# Side-chain edits in a minibinder against a cyanovirin-N domain protein

Target, a cyanovirin-N domain-containing protein from Pezizomycotina (possibly a single domain of it): MSFNTNSSNIRVDDGHILRATLRNGNGDEVESELDLNSCLGNNNGRFEWGGRDFSGSAENITFTVEGDAQVPILRARLQGSNDSSDSDVNLAERIGNNNGSLSFA

Starting design, a 67-residue minibinder: LRRALARTQRRIRRFERILEYFMKKRRREGPGSPEGRAAQRQYERWYPLYQAALAEERRLREAIAAQ

The two are predicted to dock like this:
């Protein structure tokens, strides 16, 4: 289950640390963080799930939570082999809430 | 030519930052660790692109000087 459906205070700190207040299986609100550099990389200017260290080759990293559904969009200019590209990714694609913990699946 | 040179110079500076990131990560994680070795492999992936950008800068400077 995507993390954004039962969460609040969704933000990305320092360009790569996803933080949110999540609800666990007991209904308690707990703070959780996940370093996106552990699960997100840069494949020739495009975000790559299962990669690592995207922020090491990124500039202008921004993050927005959009709409009532809280769609968590990460944006950056990612360096490729020759050119850099303005790219985005929806973090809800692969990040979930595992009993109050942000998890890459 | 002058706009192409400026673009190449910006790319060179970006590659320098990328190389520095992985060099620092390797040192921080330990050169013999799995994380350090992965950082070294990334450094080795980016380094030839940096060298190519330096060579392109040289070619552009020579072309501008020949005008």
């Amino acid at each position: 289950m995507s993390f954004n459906t039962n969460s609040s205070n969704i933000r990305v700190d320092d360009g790569h640390i996803l933080r949110a207040t999540l609800r666990n299986g007991n209904g308690d609100e707990v703070e959780s963080e996940l370093d996106l550099n552990s699960c997100l990389g840069n494949n020739n200017g495009r975000f790559e799930w299962g990669g690592r260290d995207f922020s090491g080759s990124a500039e202008n990293i921004t993050f927005t939570v959009e709409g009532d559904a809280q769609v968590p969009i990460l944006r950056a200019r990612l360096q490729g082999s020759n050119d850099s590209s303005d790219s985005d990714v929806n973090l809800a694609e692969r990040i979930g809430n595992n009993n109050g913990s942000l998890s890459f699946a | 030519l002058r706009r192409a040179l400026a673009r190449t110079q910006r790319r060179i500076r970006r590659f320098e930052r990328i190389l520095e990131y992985f060099m620092k990560k390797r040192r921080r994680e330990g050169p013999g660790s799995p994380e350090g070795r992965a950082a070294q492999r990334q450094y080795e992936r980016w380094y030839p692109l940096y060298q190519a950008a330096l060579a392109e800068e040289r070619r552009l400077r020579e072309a501008i000087a020949a005008q």

The site on the target comprised loop residues Arg52, Asp53, Glu59, Gly80, Ser81 and Asn82, helical residues Asn37 and Ser55 to Ser57, and strand residues Asn42, Gln79 and Ser84. Binder helix 1 ran along this polar surface, with Arg11, Arg14, Phe15, Arg17 and Ile18 facing the region around the target's Glu59, Gln79 and Asn82, and Tyr21, Phe22 and Lys25 gathered at its Asp53. Binder helix 2 contributed Trp46, against the target's Ser57 and Gln79, and Leu49, against its Ser81.

None of these binders was made or assayed, and all structures and binding effects are computed predictions. Each round edited the best design so far, the incumbent, and was judged against it.

## Round 1: R45Q

For R45Q, predicted binding improved greatly over the starting design. Neither arginine nor glutamine at this helix 2 position held a steady contact with the target, so the contacts did not explain the gain. Removing a positive charge from an arginine-rich binder may have helped indirectly. The variant became the incumbent.

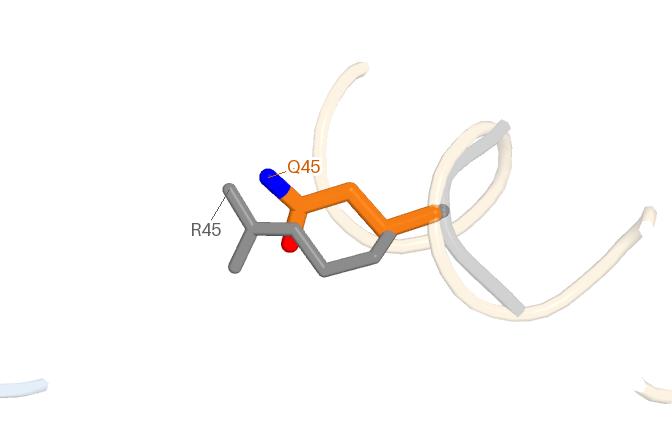
Close-up of R45Q with the old side chain in gray and the new one in orange; target residues, blue in the close-ups, are too distant to be drawn here. Each close-up shows one of several predicted models, with close polar atoms joined by dashes; the text counts only contacts that most of the models share.

## Round 2: R14Y

With R14Y, computed binding came out far weaker than for the incumbent. Binder Arg14, on helix 1, had rested against the target's Glu59 and hydrogen-bonded to its Gln79 and Ser84. The tyrosine variant could not be placed reliably on the target. A rigid, neutral ring probably made a poor substitute for a flexible hydrogen-bond donor beside an acidic residue. Arg14 was kept.

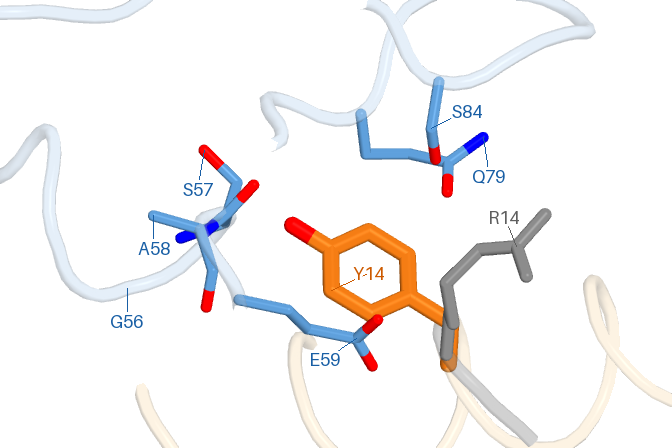
R14Y laid onto the earlier design's pose, with target residues including Glu59, Gln79 and Ser84.

## Round 3: L49P

When L49P was made, the binder was predicted to bind the target far worse. Proline touched the target's Ser81 just as leucine had, so a lost contact was not the evident cause. Proline lacks a backbone amide hydrogen, and a second one directly after binder Pro48 may have distorted helix 2 near Trp46. The edit was discarded.

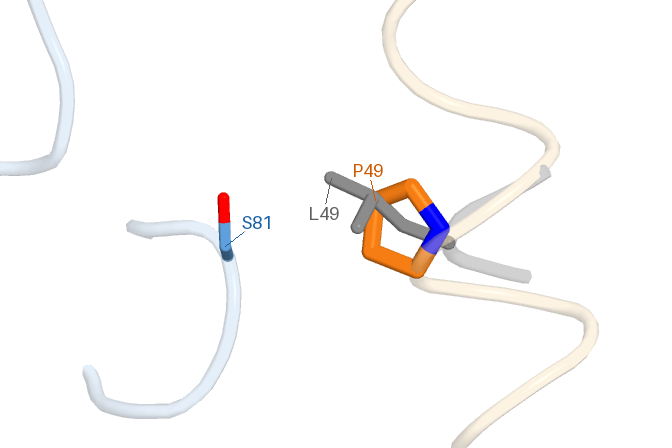
L49P beside target Ser81.

## Round 4: Q42N

Q42N improved predicted binding relative to the incumbent. Binder Gln42, on helix 2, had only grazed the target's Arg52, and the shorter asparagine made no lasting contact. Binder Lys25 also stopped packing against the target's Asp53. These changes offered no clear reason for the improvement. The edit was carried forward with R45Q.

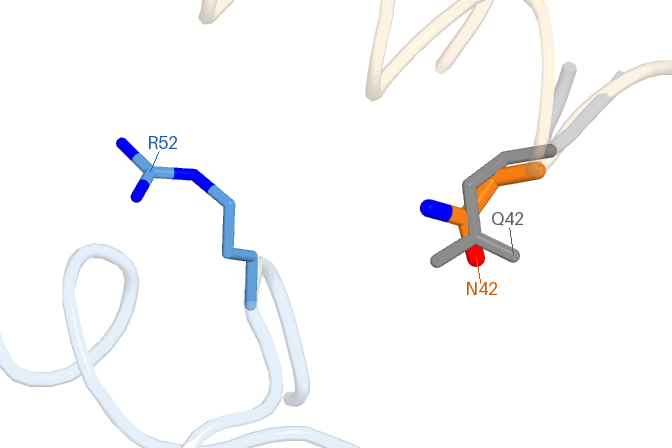
Q42N near target Arg52.

## Round 5: F15L+I18V

With F15L+I18V, modelled binding came out weaker than for the incumbent. Both edits shrank hydrophobic side chains on helix 1. Leu15 still lay against the target's Gln79, but Val18 reached only Ser57, whereas isoleucine had spanned Ser57 and Gln79. Binder Lys25 regained its packing against the target's Asp53. Thinner coverage of Gln79 was a plausible cause, although the effects of the edits could not be separated. Neither was kept.

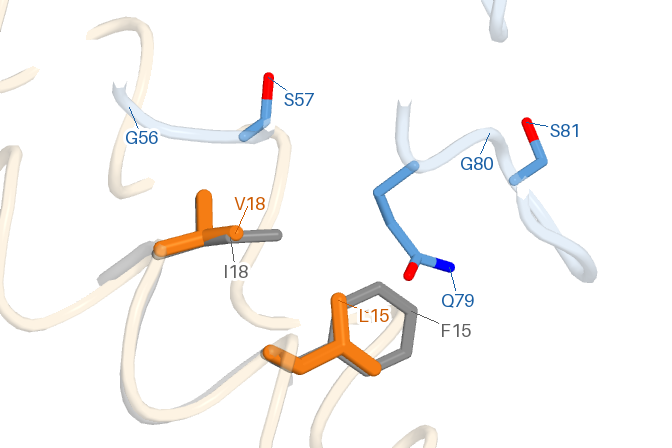
F15L+I18V with target residues including Ser57 and Gln79.

## Round 6: R14L

Once R14L was introduced, the binder was expected to bind worse. Leucine lay against the target's Glu59 and Gln79 but could not form the hydrogen bond that arginine had made to Gln79. Binder Arg11 also lost its packing against the target's Asn82. Together with R14Y, this suggested that position 14 depended on arginine's polar, charged end and that bulk alone was insufficient. Arg14 stayed.

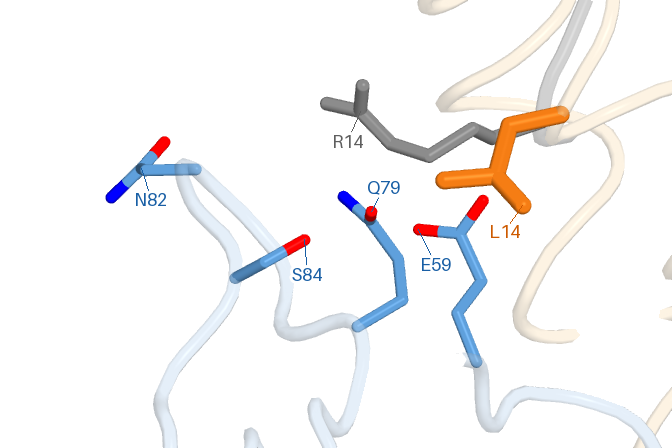
R14L with target Glu59, Gln79, Asn82 and Ser84.

## Round 7: F15S

For F15S, predicted binding deteriorated sharply against the incumbent. The binder's phenylalanine ring had covered the target's Gln79, whereas serine made no stable contact. This single edit isolated the value of position 15. Although glutamine is polar, its methylene groups and flat amide offer a surface for a ring, which serine was presumably too small to cover. The edit was rejected.

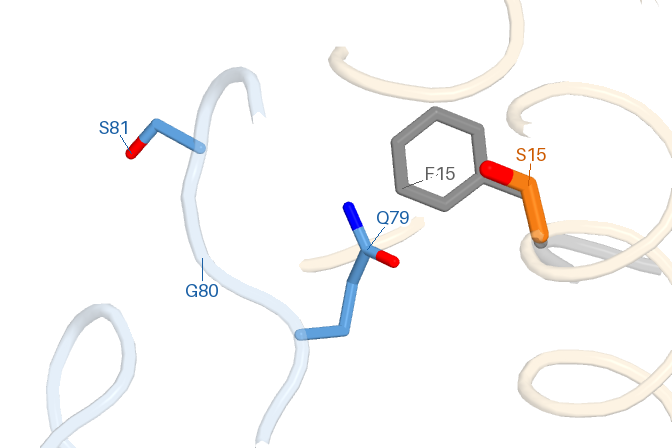
F15S with target Gln79, Gly80 and Ser81.

## Round 8: A38D+L49Y

With A38D+L49Y, computed binding came out stronger than for the incumbent. Both positions lay on helix 2. Ala38 had scarcely reached the target's Arg52, but Asp38 formed a salt bridge with it, while also sitting near the like-charged target Asp53. Tyr49 kept leucine's contact with the target's Ser81.

Elsewhere, binder Arg11 gained a hydrogen bond to the target's Asn82, Lys25 packed against Asp53 again, and Trp46 extended its contact to Gly80. The charge pair, the larger ring or both could have produced the gain. Both edits joined the incumbent.

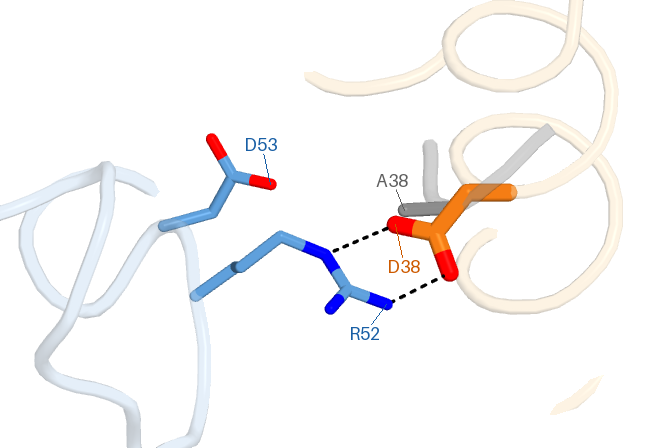
A38D with target Arg52 and Asp53.

## Round 9: K25R

When K25R was made, the binder was predicted to bind less well. Like lysine, arginine at this helix 1 position lay against the target's Asp53 and formed a salt bridge with it. However, it also brought its positive charge close to the target's Arg52. Repulsion from that neighbour may have made this normally conservative exchange costly. Lys25 was retained.

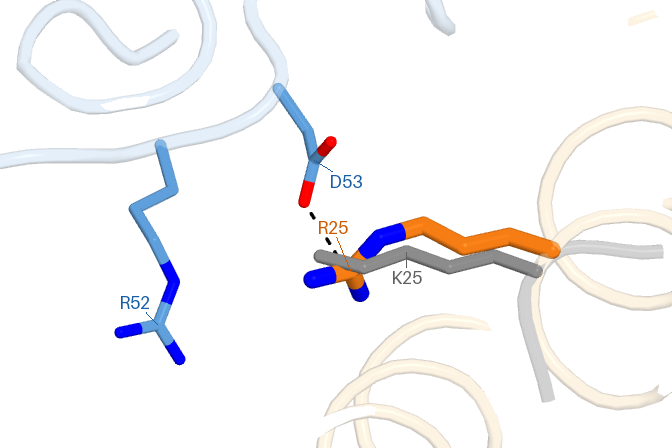
K25R with target Arg52 and Asp53.

## Round 10: R17H+Y21F

R17H+Y21F reduced predicted binding relative to the incumbent. The shorter, mostly neutral His17 lost arginine's salt bridge to the target's Glu59. Phe21 still rested on the target's Asp53 and Gly56 but lacked the hydroxyl with which tyrosine had bonded to Asp53. Binder Arg14 gained a hydrogen bond to the target's Ser84. Each edit had removed a polar link from helix 1 to an acidic residue, and either could have caused the decline. Both were dropped.

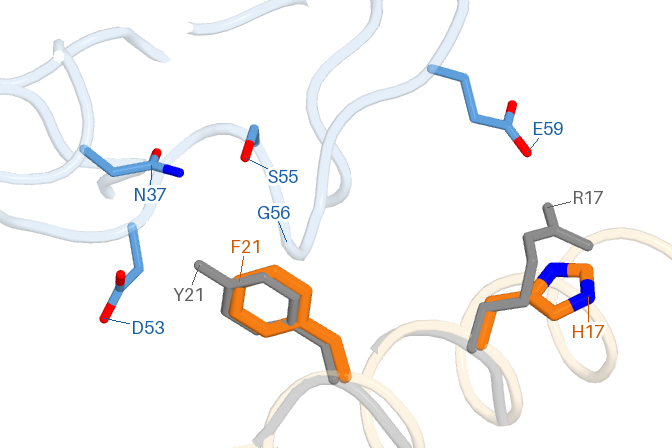
R17H+Y21F with target residues including Asp53, Gly56 and Glu59.

## Round 11: P48G+E62R

With P48G+E62R, modelled binding came out about equal to that of the incumbent. Neither helix 2 position engaged the target steadily before or after editing. The salt bridge between binder Asp38 and target Arg52 disappeared, which suggested that it was not essential in this background. The incumbent was unchanged.

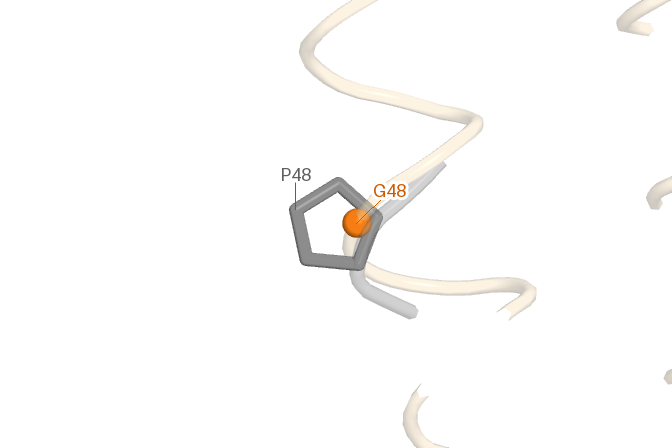
P48G, with no target residue near enough to be drawn.

## Round 12: Y21E+F22H

With Y21E+F22H in place, the binder was expected to bind far worse. On helix 1, Tyr21 had hydrogen-bonded to the target's Asp53 and covered Asp53 and Gly56, while Phe22 had also leaned on Asp53. The variant yielded no dependable bound structure, so its contacts were unknown. An acid introduced beside Asp53 and the loss of hydrophobic ring surface were both plausible causes. Neither edit was kept.

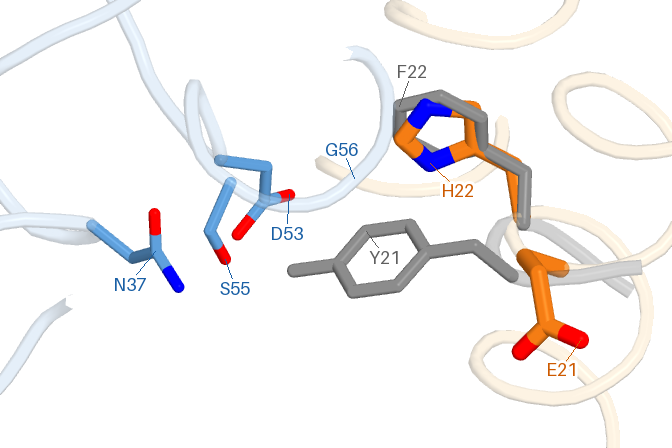
Y21E+F22H with target Asn37, Asp53, Ser55 and Gly56.

## Round 13: E56R+E62R

For E56R+E62R, predicted binding remained essentially at the incumbent's level. Both helix 2 positions stayed out of regular contact with the target, whether they held glutamate or arginine. The paired charge reversal was probably too remote from the interface to matter. It was not adopted.

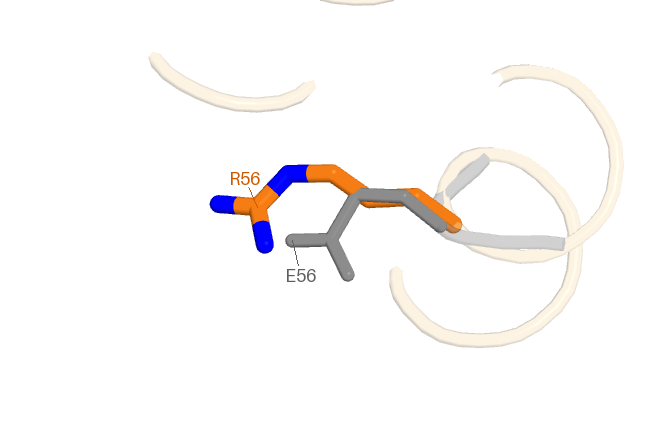
E56R, with no target residue within drawing range.

## Round 14: R11D+D38P

With R11D+D38P, computed binding came out far weaker than for the incumbent. On helix 1, Asp11 hydrogen-bonded to the target's Gln79 and gave up arginine's packing and hydrogen bond with Asn82. On helix 2, Pro38 touched the target's Arg52 but could not form a salt bridge.

Other binder residues changed partners. Arg14 exchanged its hydrogen bond to the target's Gln79 for one to Ser84, replaced its packing on Glu59 with a salt bridge, and approached the like-charged target Arg77. Tyr21 lost its hydrogen bond to Asp53. The charge reversal, a proline within the helix or both may have shifted the binder on the site. The pair was discarded.

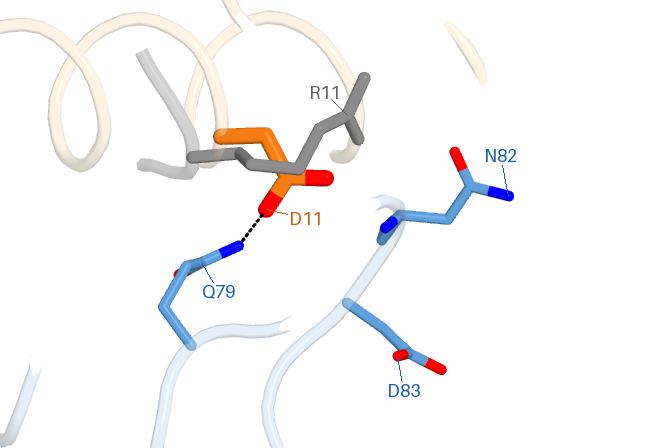
R11D with target Gln79, Asn82 and Asp83.

## Round 15: E56R

When E56R was made alone, the binder was predicted to bind about equally well. Position 56 again had no steady partner on the target. Binder Arg11 traded its hydrogen bond to the target's Asn82 for a salt bridge with Asp83, and binder Lys25 lay nearer the target's positive Arg52. These changes had no evident net effect, and the incumbent stood.

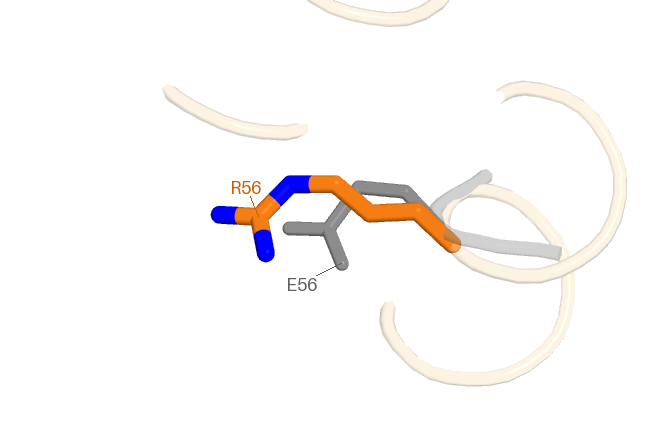
The single edit E56R, with no target residue close enough to show.

## Round 16: F15L+K25Q

For F15L+K25Q, predicted binding fell steeply relative to the incumbent. The edits removed the ring over the target's Gln79 and the positive charge paired with its Asp53, and the resulting complex could not be modelled with confidence. Disturbing separate parts of the helix 1 interface at once may have left too little to fix its position. Neither edit had been tried alone, so their shares were unknown. Both were rejected.

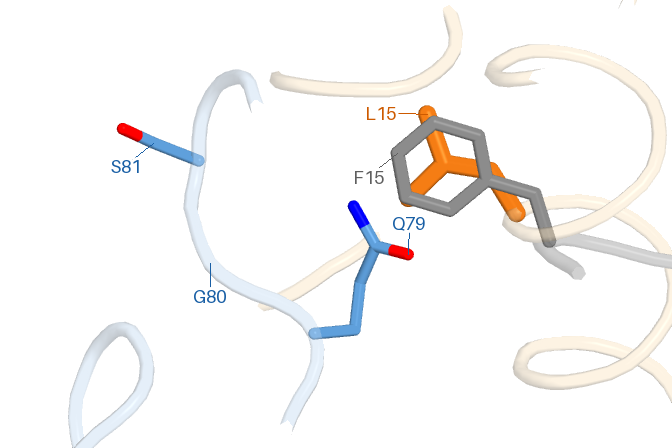
F15L with target Gln79, Gly80 and Ser81.

## Round 17: F15Y+W46Y

With F15Y+W46Y, modelled binding came out far weaker than for the incumbent. Tyr15 still covered the target's Gln79 and added hydrogen bonds to that residue and to the Ser81 backbone. Tyr46 lay against Gln79 and bonded to its backbone, but lost tryptophan's contacts with the target's Ser57 and Gly80. Binder Arg11 let go of the target's Asn82, and Lys25 no longer packed against Asp53.

The added hydrogen bonds apparently did not offset the lost contacts, perhaps because burying hydroxyl groups carries a desolvation cost. The loss could not be assigned to either edit, and neither was kept.

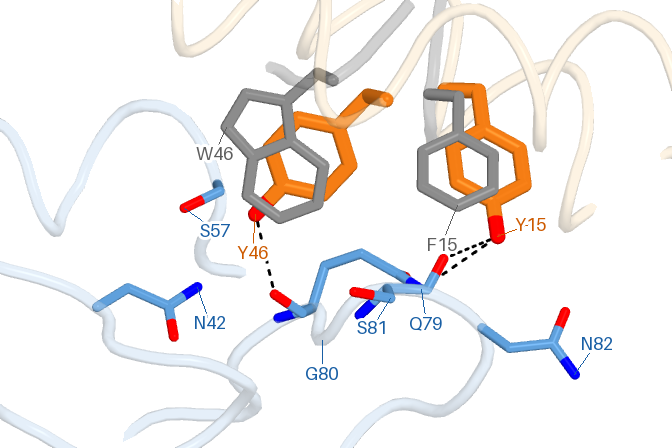
F15Y+W46Y with target residues including Ser57, Gln79, Gly80, Ser81 and Asn82.

## Final design

The best design overall was the incumbent from round 8, carrying A38D+Q42N+R45Q+L49Y. It was predicted to bind far better than the starting design, with a confidently modelled interface.

Final sequence: LRRALARTQRRIRRFERILEYFMKKRRREGPGSPEGRDAQRNYEQWYPYYQAALAEERRLREAIAAQ

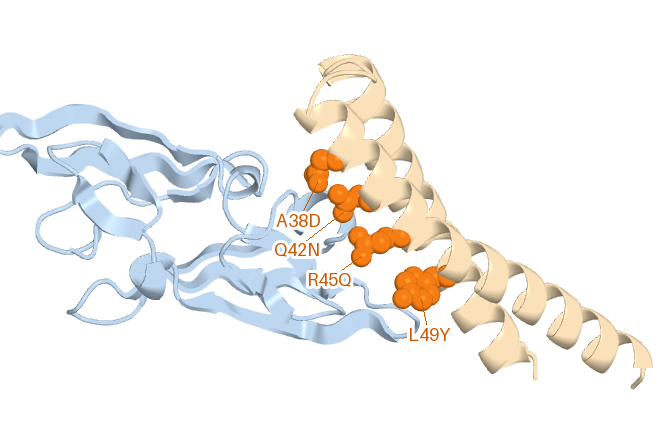
The whole final complex, with the target in pale blue, the binder in pale orange and the side chains that differ from the start as orange spheres.

## What the predictions favored at this site

The predictions favored large, mainly hydrophobic side chains around the target's Gln79: binder Phe15, Ile18 and Trp46. Beside them, they favored arginine at binder position 14 for hydrogen bonding to Gln79, with Arg11 reaching Asn82 and Arg17 pairing with Glu59. At the target's Asp53, the preferred set was binder Tyr21 with its hydroxyl, the Phe22 ring, and lysine rather than arginine at position 25. Of these residues, only Arg14, Phe15 and Lys25 were tested by single edits.

On binder helix 2, the predictions favored Asp38 facing the target's Arg52 together with Tyr49 against its Ser81. They also favored Asn42 and Gln45, for reasons the contacts did not reveal, and were largely indifferent to the edits tried at positions 48, 56 and 62.

The changes to avoid, on this computed evidence, were smaller side chains over Gln79, loss of the polar groups on helix 1, extra positive charge close to Arg52, and new prolines at the helix 2 interface. Variants that included an acid at binder position 11 or 21, or that traded broad packing for additional hydrogen bonds, were also disfavored.